# Mutating an antibody Fv against small ribosomal subunit protein uS8

The target was small ribosomal subunit protein uS8 from Nitrosopumilus maritimus.

Target sequence: MPATNILANLFVTLYNNETRRKGECTILPTSKLGIEVLKTLQKDGYIGEFEHIDDKRGGKFKIKLLAKITKCGAISPRFKVKTDEFNNWEQQYLPAYDRGMLLVTTNQGVMSHHEATQKGIGGFLIGYVY

Starting Fv: VH: QVQLVQSGAEVKKPGASVKVSCKASGYTFTRNIMNWMRQAPGQGLEWMGWILGNGSRATYADKFQGRVTFTLDTSISTAYMELSRLRSDDTAVYYCARSKFDPPTGSSYIDIWGQGTLVTVSS VL: DVVMTQSPLSLPVTLGQPASISCRSSQSLLYLDVNNVLHWYLQKPGQSPQLLIYLASNRASGVPDRFSGSGSGTDFTLKISRVEAEDVGVYYCMQALDEHYTFGQGTKLEIK

Folding the sequences together gives this model.
Amino acid sequence: MPATNILANLFVTLYNNETRRKGECTILPTSKLGIEVLKTLQKDGYIGEFEHIDDKRGGKFKIKLLAKITKCGAISPRFKVKTDEFNNWEQQYLPAYDRGMLLVTTNQGVMSHHEATQKGIGGFLIGYVY
Amino acid sequence: QVQLVQSGAEVKKPGASVKVSCKASGYTFTRNIMNWMRQAPGQGLEWMGWILGNGSRATYADKFQGRVTFTLDTSISTAYMELSRLRSDDTAVYYCARSKFDPPTGSSYIDIWGQGTLVTVSS
Amino acid sequence: DVVMTQSPLSLPVTLGQPASISCRSSQSLLYLDVNNVLHWYLQKPGQSPQLLIYLASNRASGVPDRFSGSGSGTDFTLKISRVEAEDVGVYYCMQALDEHYTFGQGTKLEIK
């Protein structure tokens, strides 16, 4: 498995299991970035509870799926987003203003573009979900 | 199919401006990125910048900042590149190119290029 | 800006023999542990460039399987397992890690 695809593999795994109407999925290996992405998805209601399972090989996540994800994925190239530009990027990646979220890395961690807007901070786009 | 058709060759004098058009067909213009590159005779490719297909943001290479402007007419799926204060070393073939959004990878990358427009700057 | 350095700049090859082109970046092109944001293009004589490889290792649609890309971080390689006459042209790597893109200098492949 290519080591360079950890975040893309996270999104593909979520998408594939949601489209197969599974109630849960497993993602391995774990990563610090993956934890922050999952917390952000959970906070905005796209996934349910998740737990870290020690399998003595780098761990794995067991994730409760809520049938809330129509599509998700990583975003590249790395787009820098200023505090007043989120609406423009919604138009590029999301189907409507009030549907979906962008995942943003900021100096305060990974968060939704909604939270970044409320905090008045910018960052880099790393993914989308809707 | 996806196609980018550019305007014809131009001859300009130093100090003038040139505006090259790029008409797109076969894809959703407003949801993709349009790039501009150039290639001087016998030289390599040089990226000039890009514009979002909805017109809301453009990014320019530092070398061209202040001299180049990208615009769109979305009603006819056409992008424009205007380069001002032309110099003889601006003689080049200018290309437009679309960045395709690739859902499986979540990435955008340049996949389709226009045929190129020769701009000659001479006195 | 990220500097892209190709080697060699000129590559004469005998028909049917393999060819290898190196591309090195001044900084890592690995984006968030996901993808190496490095693309390869071929410009055949008198033509516009065409996409060969995207994200370091993925062949574009219609590109023969004798073309392959590999590498990660700062060092990348394009390989042609058996060079054919239609492979003549200039090969460019391009980084698209951030919003400002850069090309390598180009490698001219020709049949000797």
């Amino acid at each position: 498995m290519p080591a360079t695809n950890i975040l893309a593999n996270l999104f593909v795994t979520l998408y594939n299991n949601e489209t197969r109407r599974k109630g849960e999925c497993t993602i391995l290996p774990t990563s610090k970035l993956g934890i922050e992405v999952l917390k952000t998805l959970q906070k905005d209601g796209y996934i349910g509870e998740f737990e870290h399972i020690d399998d003595k090989r780098g761990g794995k996540f067991k994730i409760k799926l809520l049938a809330k994800i129509t599509k998700c994925g990583a975003i590249s190239p790395r787009f820098k987003v200023k505090t007043d530009e989120f609406n423009n990027w919604e138009q590029q990646y999301l189907p409507a203003y009030d549907r979906g979220m962008l995942l943003v890395t900021t100096n305060q961690g990974v968060m939704s573009h909604h939270e970044a807007t409320q905090k008045g901070i910018g960052g880099f786009l790393i993914g989308y979900v809707y | 199919q996806v196609q980018l058709v550019q305007s014809g060759a131009e001859v300009k004098k130093p100090g003038a401006s040139v505006k090259v058009s790029c008409k797109a067909s076969g894809y959703t213009f407003t949801r993709n990125i349009m790039n501009w590159m150039r290639q001087a005779p016998g030289q390599g490719l040089e990226w000039m910048g890009w514009i979002l297909g909805n017109g809301s943001r453009a990014t320019y290479a530092d070398k061209f900042q202040g001299r180049v402007t990208f615009t769109l007419d979305t009603s006819i799926s056409t992008a424009y590149m205007e380069l001002s204060r032309l110099r003889s070393d601006d003689t080049a073939v200018y290309y437009c190119a679309r960045s395709k959004f690739d859902p499986p990878t979540g990435s955008s990358y340049i996949d389709i290029w226009g045929q190129g427009t020769l701009v000659t700057v001479s006195s | 800006d990220v500097v892209m350095t190709q080697s060699p700049l000129s590559l004469p090859v005998t028909l049917g023999q393999p060819a290898s082109i190196s591309c090195r970046s001044s900084q890592s092109l690995l984006y968030l542990d996901v993808n190496n944001v490095l693309h390869w293009y071929l410009q055949k004589p008198g033509q516009s460039p065409q996409l060969l490889i995207y994200l370091a290792s993925n062949r574009a649609s219609g590109v023969p399987d004798r073309f392959s890309g590999s590498g990660s971080g700062t060092d990348f390689t394009l390989k042609i397992s058996r060079v054919e006459a239609e492979d003549v042209g200039v090969y460019y790597c391009m980084q698209a890690l951030d919003e400002h893109y850069t090309f390598g200098q180009g490698t001219k492949l020709e049949i000797k």

All structures and binding outcomes here were predicted by a model rather than measured.

## Trial 1: H:p.Trp50Val/H:p.Thr105Ile/L:p.Val34His

These mutations shrank a CDR-H2 aromatic, removed a CDR-H3 hydroxyl and put an imidazole in CDR-L1 (H: and L: mark the sequentially numbered heavy and light chains; target residues have no prefix). The starting Fv had no reliable placement, so its contacts were unknown. Predicted affinity decreased, for no identifiable structural reason, and the start was kept.

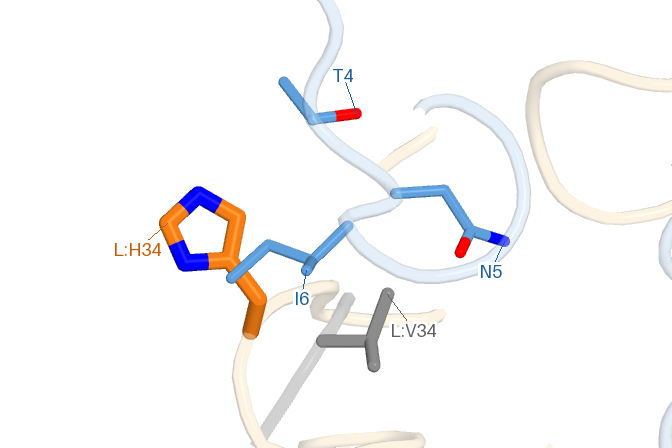
L:p.Val34His near target Thr4, Asn5 and Ile6 (blue), with the old side chain gray, the new one orange and the old binder overlaid on the new pose. Only one of the repeated predictions is pictured each time, with dashes for its possible hydrogen bonds; only those that persist from model to model count as bonds in the text.

## Trial 2: H:p.Arg31Lys

This CDR-H1 mutation kept the positive charge but exchanged a guanidinium for an amine. Predicted affinity hardly moved, the binding mode stayed uncertain, and the mutation was dropped.

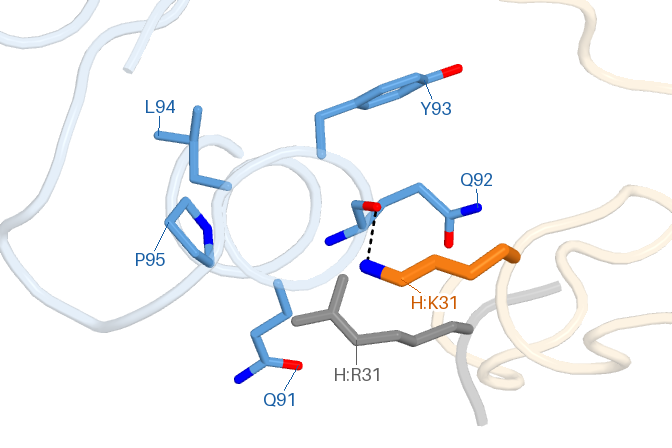
H:p.Arg31Lys beside target Gln91 to Pro95.

## Trial 3: H:p.Gly106Ser/L:p.Tyr31Asp/L:p.Val34Leu

CDR-H3 lost a flexible glycine, while CDR-L1 gained an acid and a larger aliphatic residue. The combination was inferior to the start by the score. Without a trustworthy pose, no single mutation could be blamed.

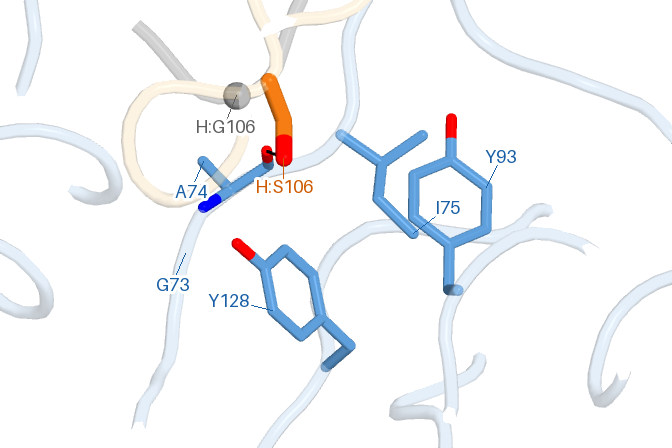
H:p.Gly106Ser with target Gly73 to Ile75, Tyr93 and Tyr128.

## Trial 4: L:p.Ala96Tyr

A small CDR-L3 residue became a large aromatic. This was expected to reduce affinity, so alanine stayed. Crowding was one possibility, though there were no dependable contacts to check.

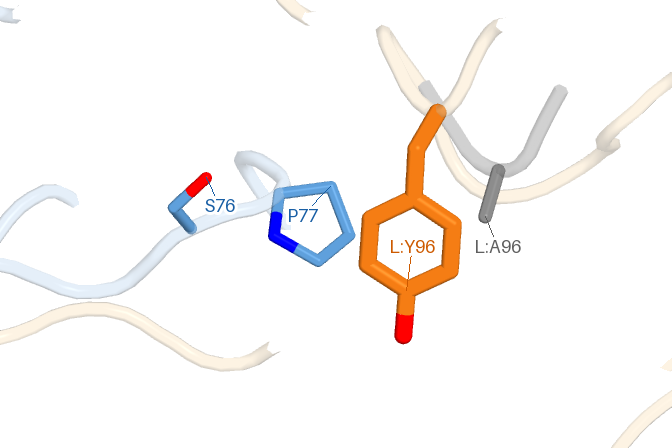
L:p.Ala96Tyr near target Ser76 and Pro77.

## Trial 5: H:p.Trp50Ile/H:p.Gly53Ala/L:p.Val34Ser

CDR-H2 lost an indole and gained a methyl group, and L:Val34 became smaller and polar. The variant was level with the start by the score, still lacked a clear pose, and was set aside.

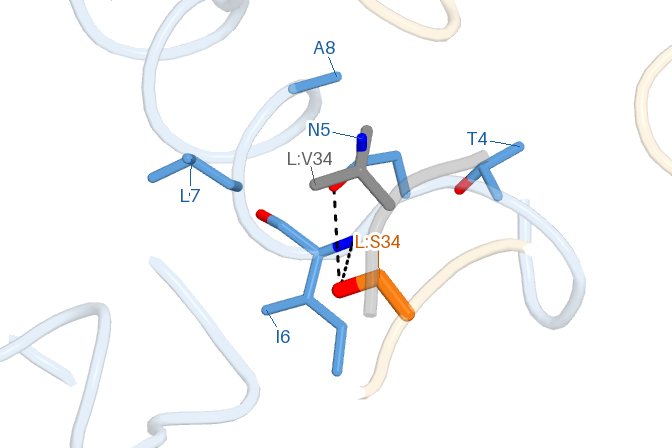
L:p.Val34Ser alongside target Thr4 to Ala8.

## Trial 6: H:p.Arg57Lys

Lysine replaced a CDR-H2 arginine whose partners were unknown. The mutation was predicted to stabilize the complex, giving a new best design so far.

A credible pose emerged, in which H:Lys57 packed against target Glu85, formed a salt bridge with it and hydrogen bonded to the Lys80 backbone. A flexible cation suits such a site, although arginine offers similar chemistry, so these contacts did not explain the preference.

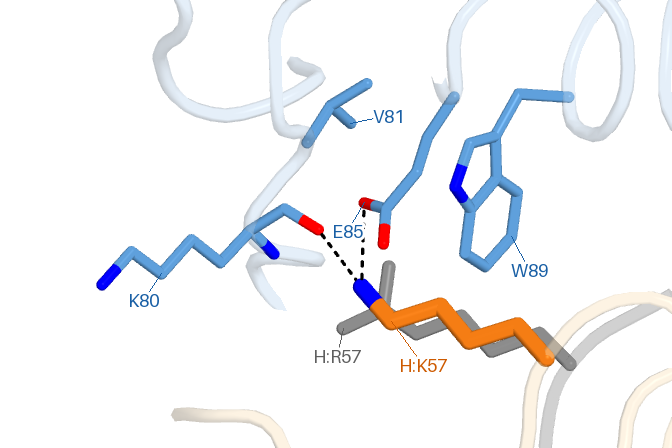
H:p.Arg57Lys with target Lys80, Val81, Glu85 and Trp89.

## Trial 7: H:p.Phe101His

In CDR-H3, H:Phe101 rested against target Tyr93 and Tyr128. Histidine left predicted affinity about the same and was not kept. It touched both tyrosines too, suggesting that either flat ring could serve.

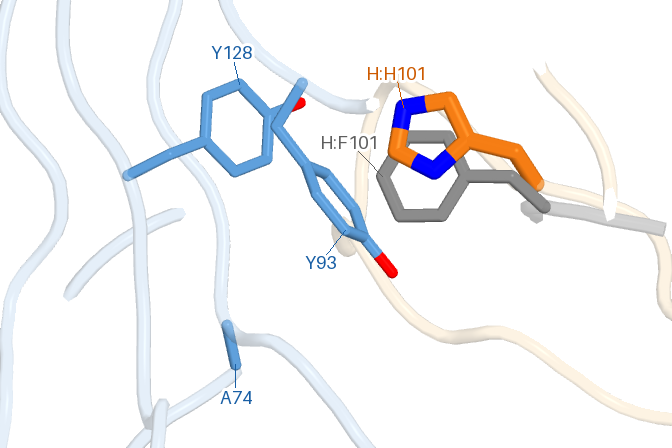
H:p.Phe101His among target Ala74, Tyr93 and Tyr128.

## Trial 8: L:p.Asp98Glu

L:Asp98 in CDR-L3 formed a salt bridge with target Arg78. Lengthening it made no appreciable difference by the score, and aspartate stayed. Glutamate preserved the bridge and added packing on Arg78, so charge probably mattered more than reach.

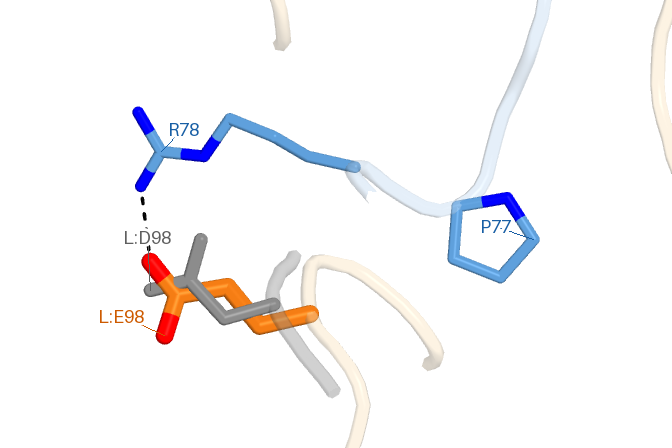
L:p.Asp98Glu beside target Pro77 and Arg78.

## Trial 9: H:p.Asn54Thr/H:p.Thr105Val/L:p.Asn36Gln

H:Asn54 in CDR-H2 hydrogen bonded to target Gln91, while H:Thr105 in CDR-H3 and L:Asn36 in CDR-L1 only grazed Ala74 and Thr4, respectively. Predicted affinity held steady, and the set was dropped. H:Thr54 lost the hydrogen bond, H:Val105 remained peripheral and L:Gln36 packed against Ala3, so small losses and gains may have cancelled.

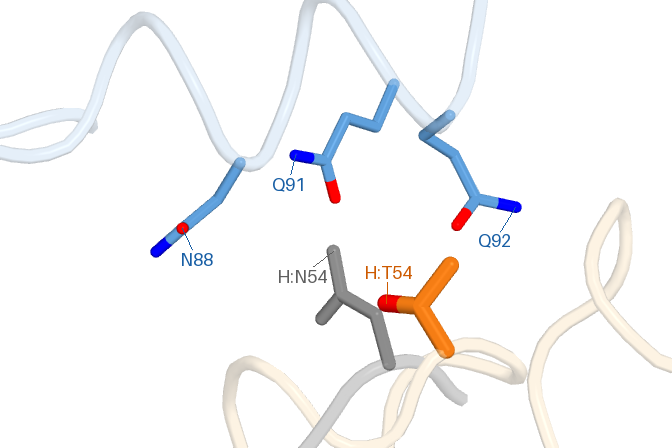
H:p.Asn54Thr near target Asn88, Gln91 and Gln92.

## Trial 10: H:p.Arg31Lys

This mutation returned on the H:Lys57 background, where H:Arg31 hydrogen bonded to the backbones of target Gln91 and Leu94. It was again neutral by the score and was not retained. Lysine held only the Gln91 bond, suggesting that the other was dispensable or offset by shifts elsewhere.

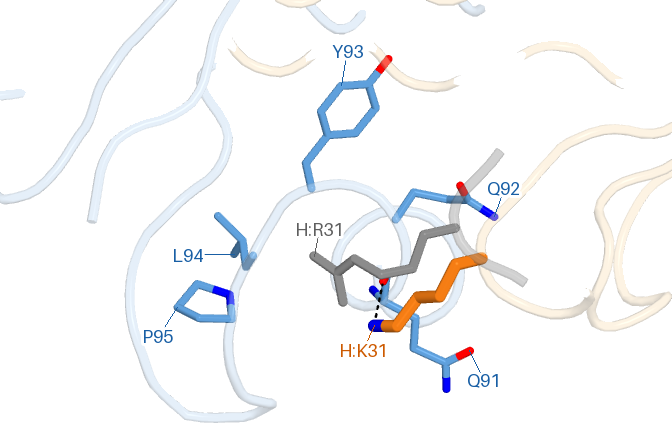
H:p.Arg31Lys with target Gln91, Leu94 and their neighbors.

## Trial 11: L:p.Val34Gly

This mutation removed a CDR-L1 side chain that leaned on target Leu7. Predicted affinity increased sharply, and the variant became the best design so far.

L:Gly34 merely brushed Ile6, but its neighbors gained contacts. L:Leu32 made a backbone-to-backbone hydrogen bond with Leu7, and L:Tyr31 packed against Ile75 and bonded to its backbone, although two CDR-H3 hydrogen bonds disappeared. Less bulk or greater backbone freedom probably let CDR-L1 settle onto the target. Histidine, leucine and serine had brought no gain here, though each came with other mutations.

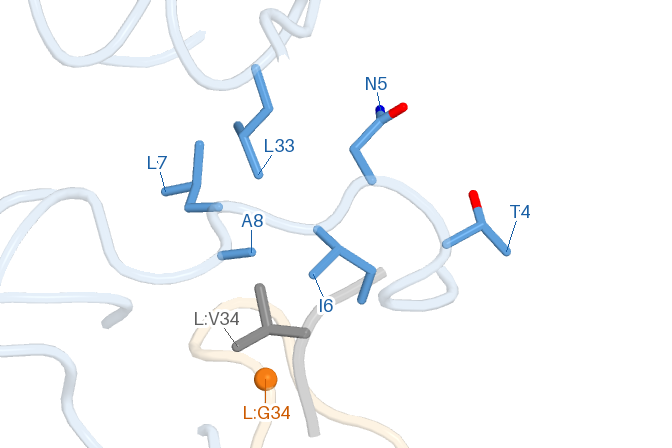
L:p.Val34Gly with target Thr4 to Ala8 and Leu33.

## Trial 12: H:p.Arg31Lys/H:p.Ser56Thr/L:p.Tyr101Phe

Beforehand, H:Arg31 bonded to the target's Gln91 backbone, H:Ser56 in CDR-H2 packed and hydrogen bonded with Asn88, and L:Tyr101 in CDR-L3 lay against Pro77. Together the mutations were expected to enhance affinity, and all three were carried forward.

Those contacts survived, and the H:Lys31 backbone added a hydrogen bond to Gln92. Threonine keeps a hydroxyl on a more constrained side chain, and phenylalanine keeps a ring for the proline. The fit may have been subtly refined, but no mutation could be credited alone.

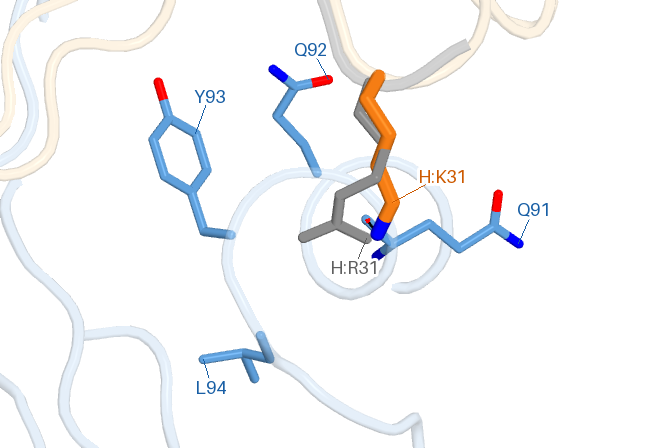
H:p.Arg31Lys next to target Gln91 to Leu94.

## Trial 13: L:p.Asp98Gln

A neutral amide replaced the CDR-L3 acid paired with target Arg78. This was predicted to destabilize the complex severely and was rejected. L:Gln98 made only glancing contact with Pro77 and Arg78, and H:Gly106 lost its backbone bond to Ser76. Since the similarly sized glutamate had been tolerated, the missing charge was the likely cause.

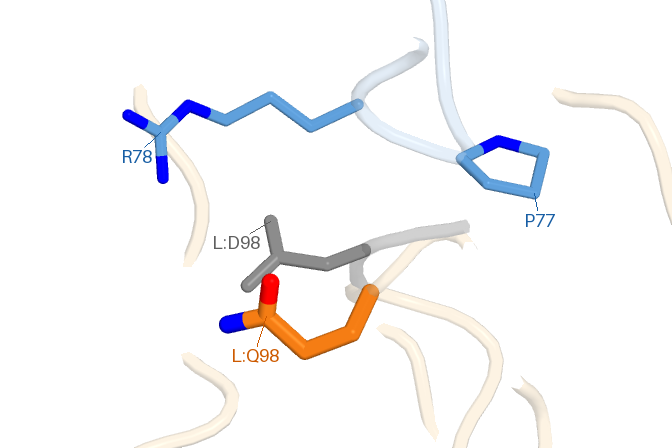
L:p.Asp98Gln beside target Pro77 and Arg78.

## Trial 14: H:p.Lys31Arg/H:p.Thr56Ser/H:p.Lys57Arg

These reversions restored the starting heavy chain. H:Lys31 had contacted target Gln91 and Gln92, H:Thr56 had engaged Asn88, and H:Lys57 had reached Lys80 and Glu85. Predicted affinity was essentially unchanged, so the best design so far stood.

H:Arg31 bonded to the Gln91 and Leu94 backbones, H:Ser56 held Asn88, and H:Arg57 kept the salt bridge and hydrogen bond. With L:Gly34 and L:Phe101 present, the three heavy-chain mutations seemed dispensable as a group, despite the earlier gain from H:Lys57.

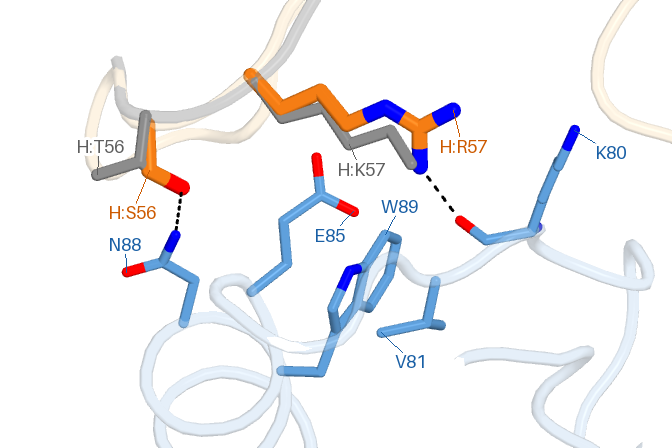
H:p.Thr56Ser/H:p.Lys57Arg with target Lys80, Glu85, Asn88 and Trp89.

## Trial 15: L:p.Tyr31Asn

L:Tyr31 in CDR-L1 lay across target Ile75, Ser76 and Arg78 and hydrogen bonded to the Ile75 backbone. Asparagine was inferior by the score, and tyrosine stayed. The shorter residue offered only a hydrogen bond to Ser76, apparently too little to replace the ring's broad packing.

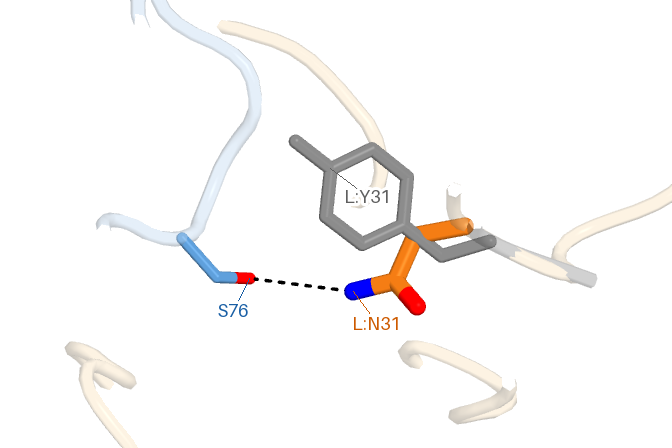
L:p.Tyr31Asn near target Ser76, with the old binder overlaid on the new pose.

## Trial 16: L:p.Leu32Glu

L:Leu32 in CDR-L1 nestled among target Leu7, Leu33 and Ile126 and shared a backbone hydrogen bond with Leu7. With glutamate, predicted affinity decreased steeply, and the mutation was discarded. L:Glu32 still touched Leu33 and gained a salt bridge to Arg78, but lost Leu7 and Ile126. The ion pair probably could not repay the cost of giving up that hydrophobic fit.

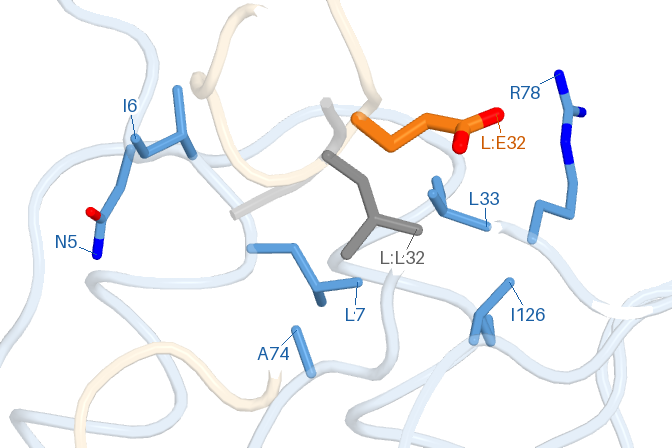
L:p.Leu32Glu among target Leu7, Leu33, Arg78 and Ile126.

## The final design and what uS8 wants

The overall best came from trial 12 and carried H:p.Arg31Lys/H:p.Ser56Thr/H:p.Arg57Lys/L:p.Val34Gly/L:p.Tyr101Phe. It was far superior to the start by the score, with an interface modelled at moderate confidence.

Final Fv: VH: QVQLVQSGAEVKKPGASVKVSCKASGYTFTKNIMNWMRQAPGQGLEWMGWILGNGTKATYADKFQGRVTFTLDTSISTAYMELSRLRSDDTAVYYCARSKFDPPTGSSYIDIWGQGTLVTVSS VL: DVVMTQSPLSLPVTLGQPASISCRSSQSLLYLDGNNVLHWYLQKPGQSPQLLIYLASNRASGVPDRFSGSGSGTDFTLKISRVEAEDVGVYYCMQALDEHFTFGQGTKLEIK

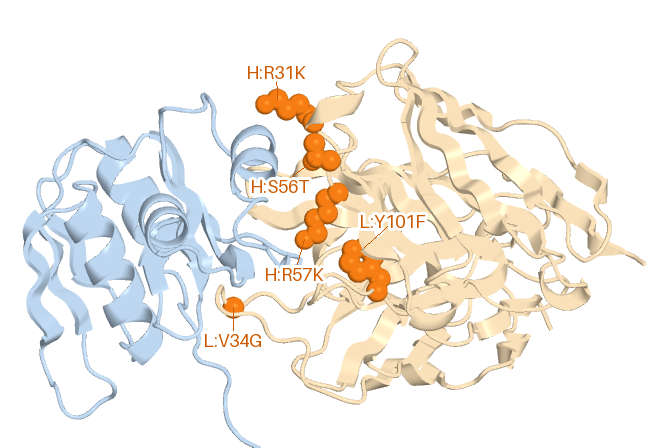
The final complex, with the target pale blue, the binder pale orange and side chains differing from the start as orange spheres.

The predictions most clearly favored four light-chain features: glycine at L:34, a hydrophobic residue at L:32 for the target's Leu7, Leu33 and Ile126, tyrosine at L:31 over Ile75, and an acid at L:98 facing Arg78.

They were more permissive elsewhere, accepting either lysine or arginine at H:57 for Glu85 in the final background, a small hydroxyl residue at H:56 for Asn88, and rings at H:101 for Tyr93 and L:101 for Pro77. H:Ile33 and H:Trp50 covered Phe79 and Trp89, and the CDR-H3 backbone paired with Ser76, but no trial isolated those contributions.

The predictions argued against neutralizing L:98, putting an acid at L:32, trading the L:31 ring for a short polar group, or placing bulk at L:34 or L:96.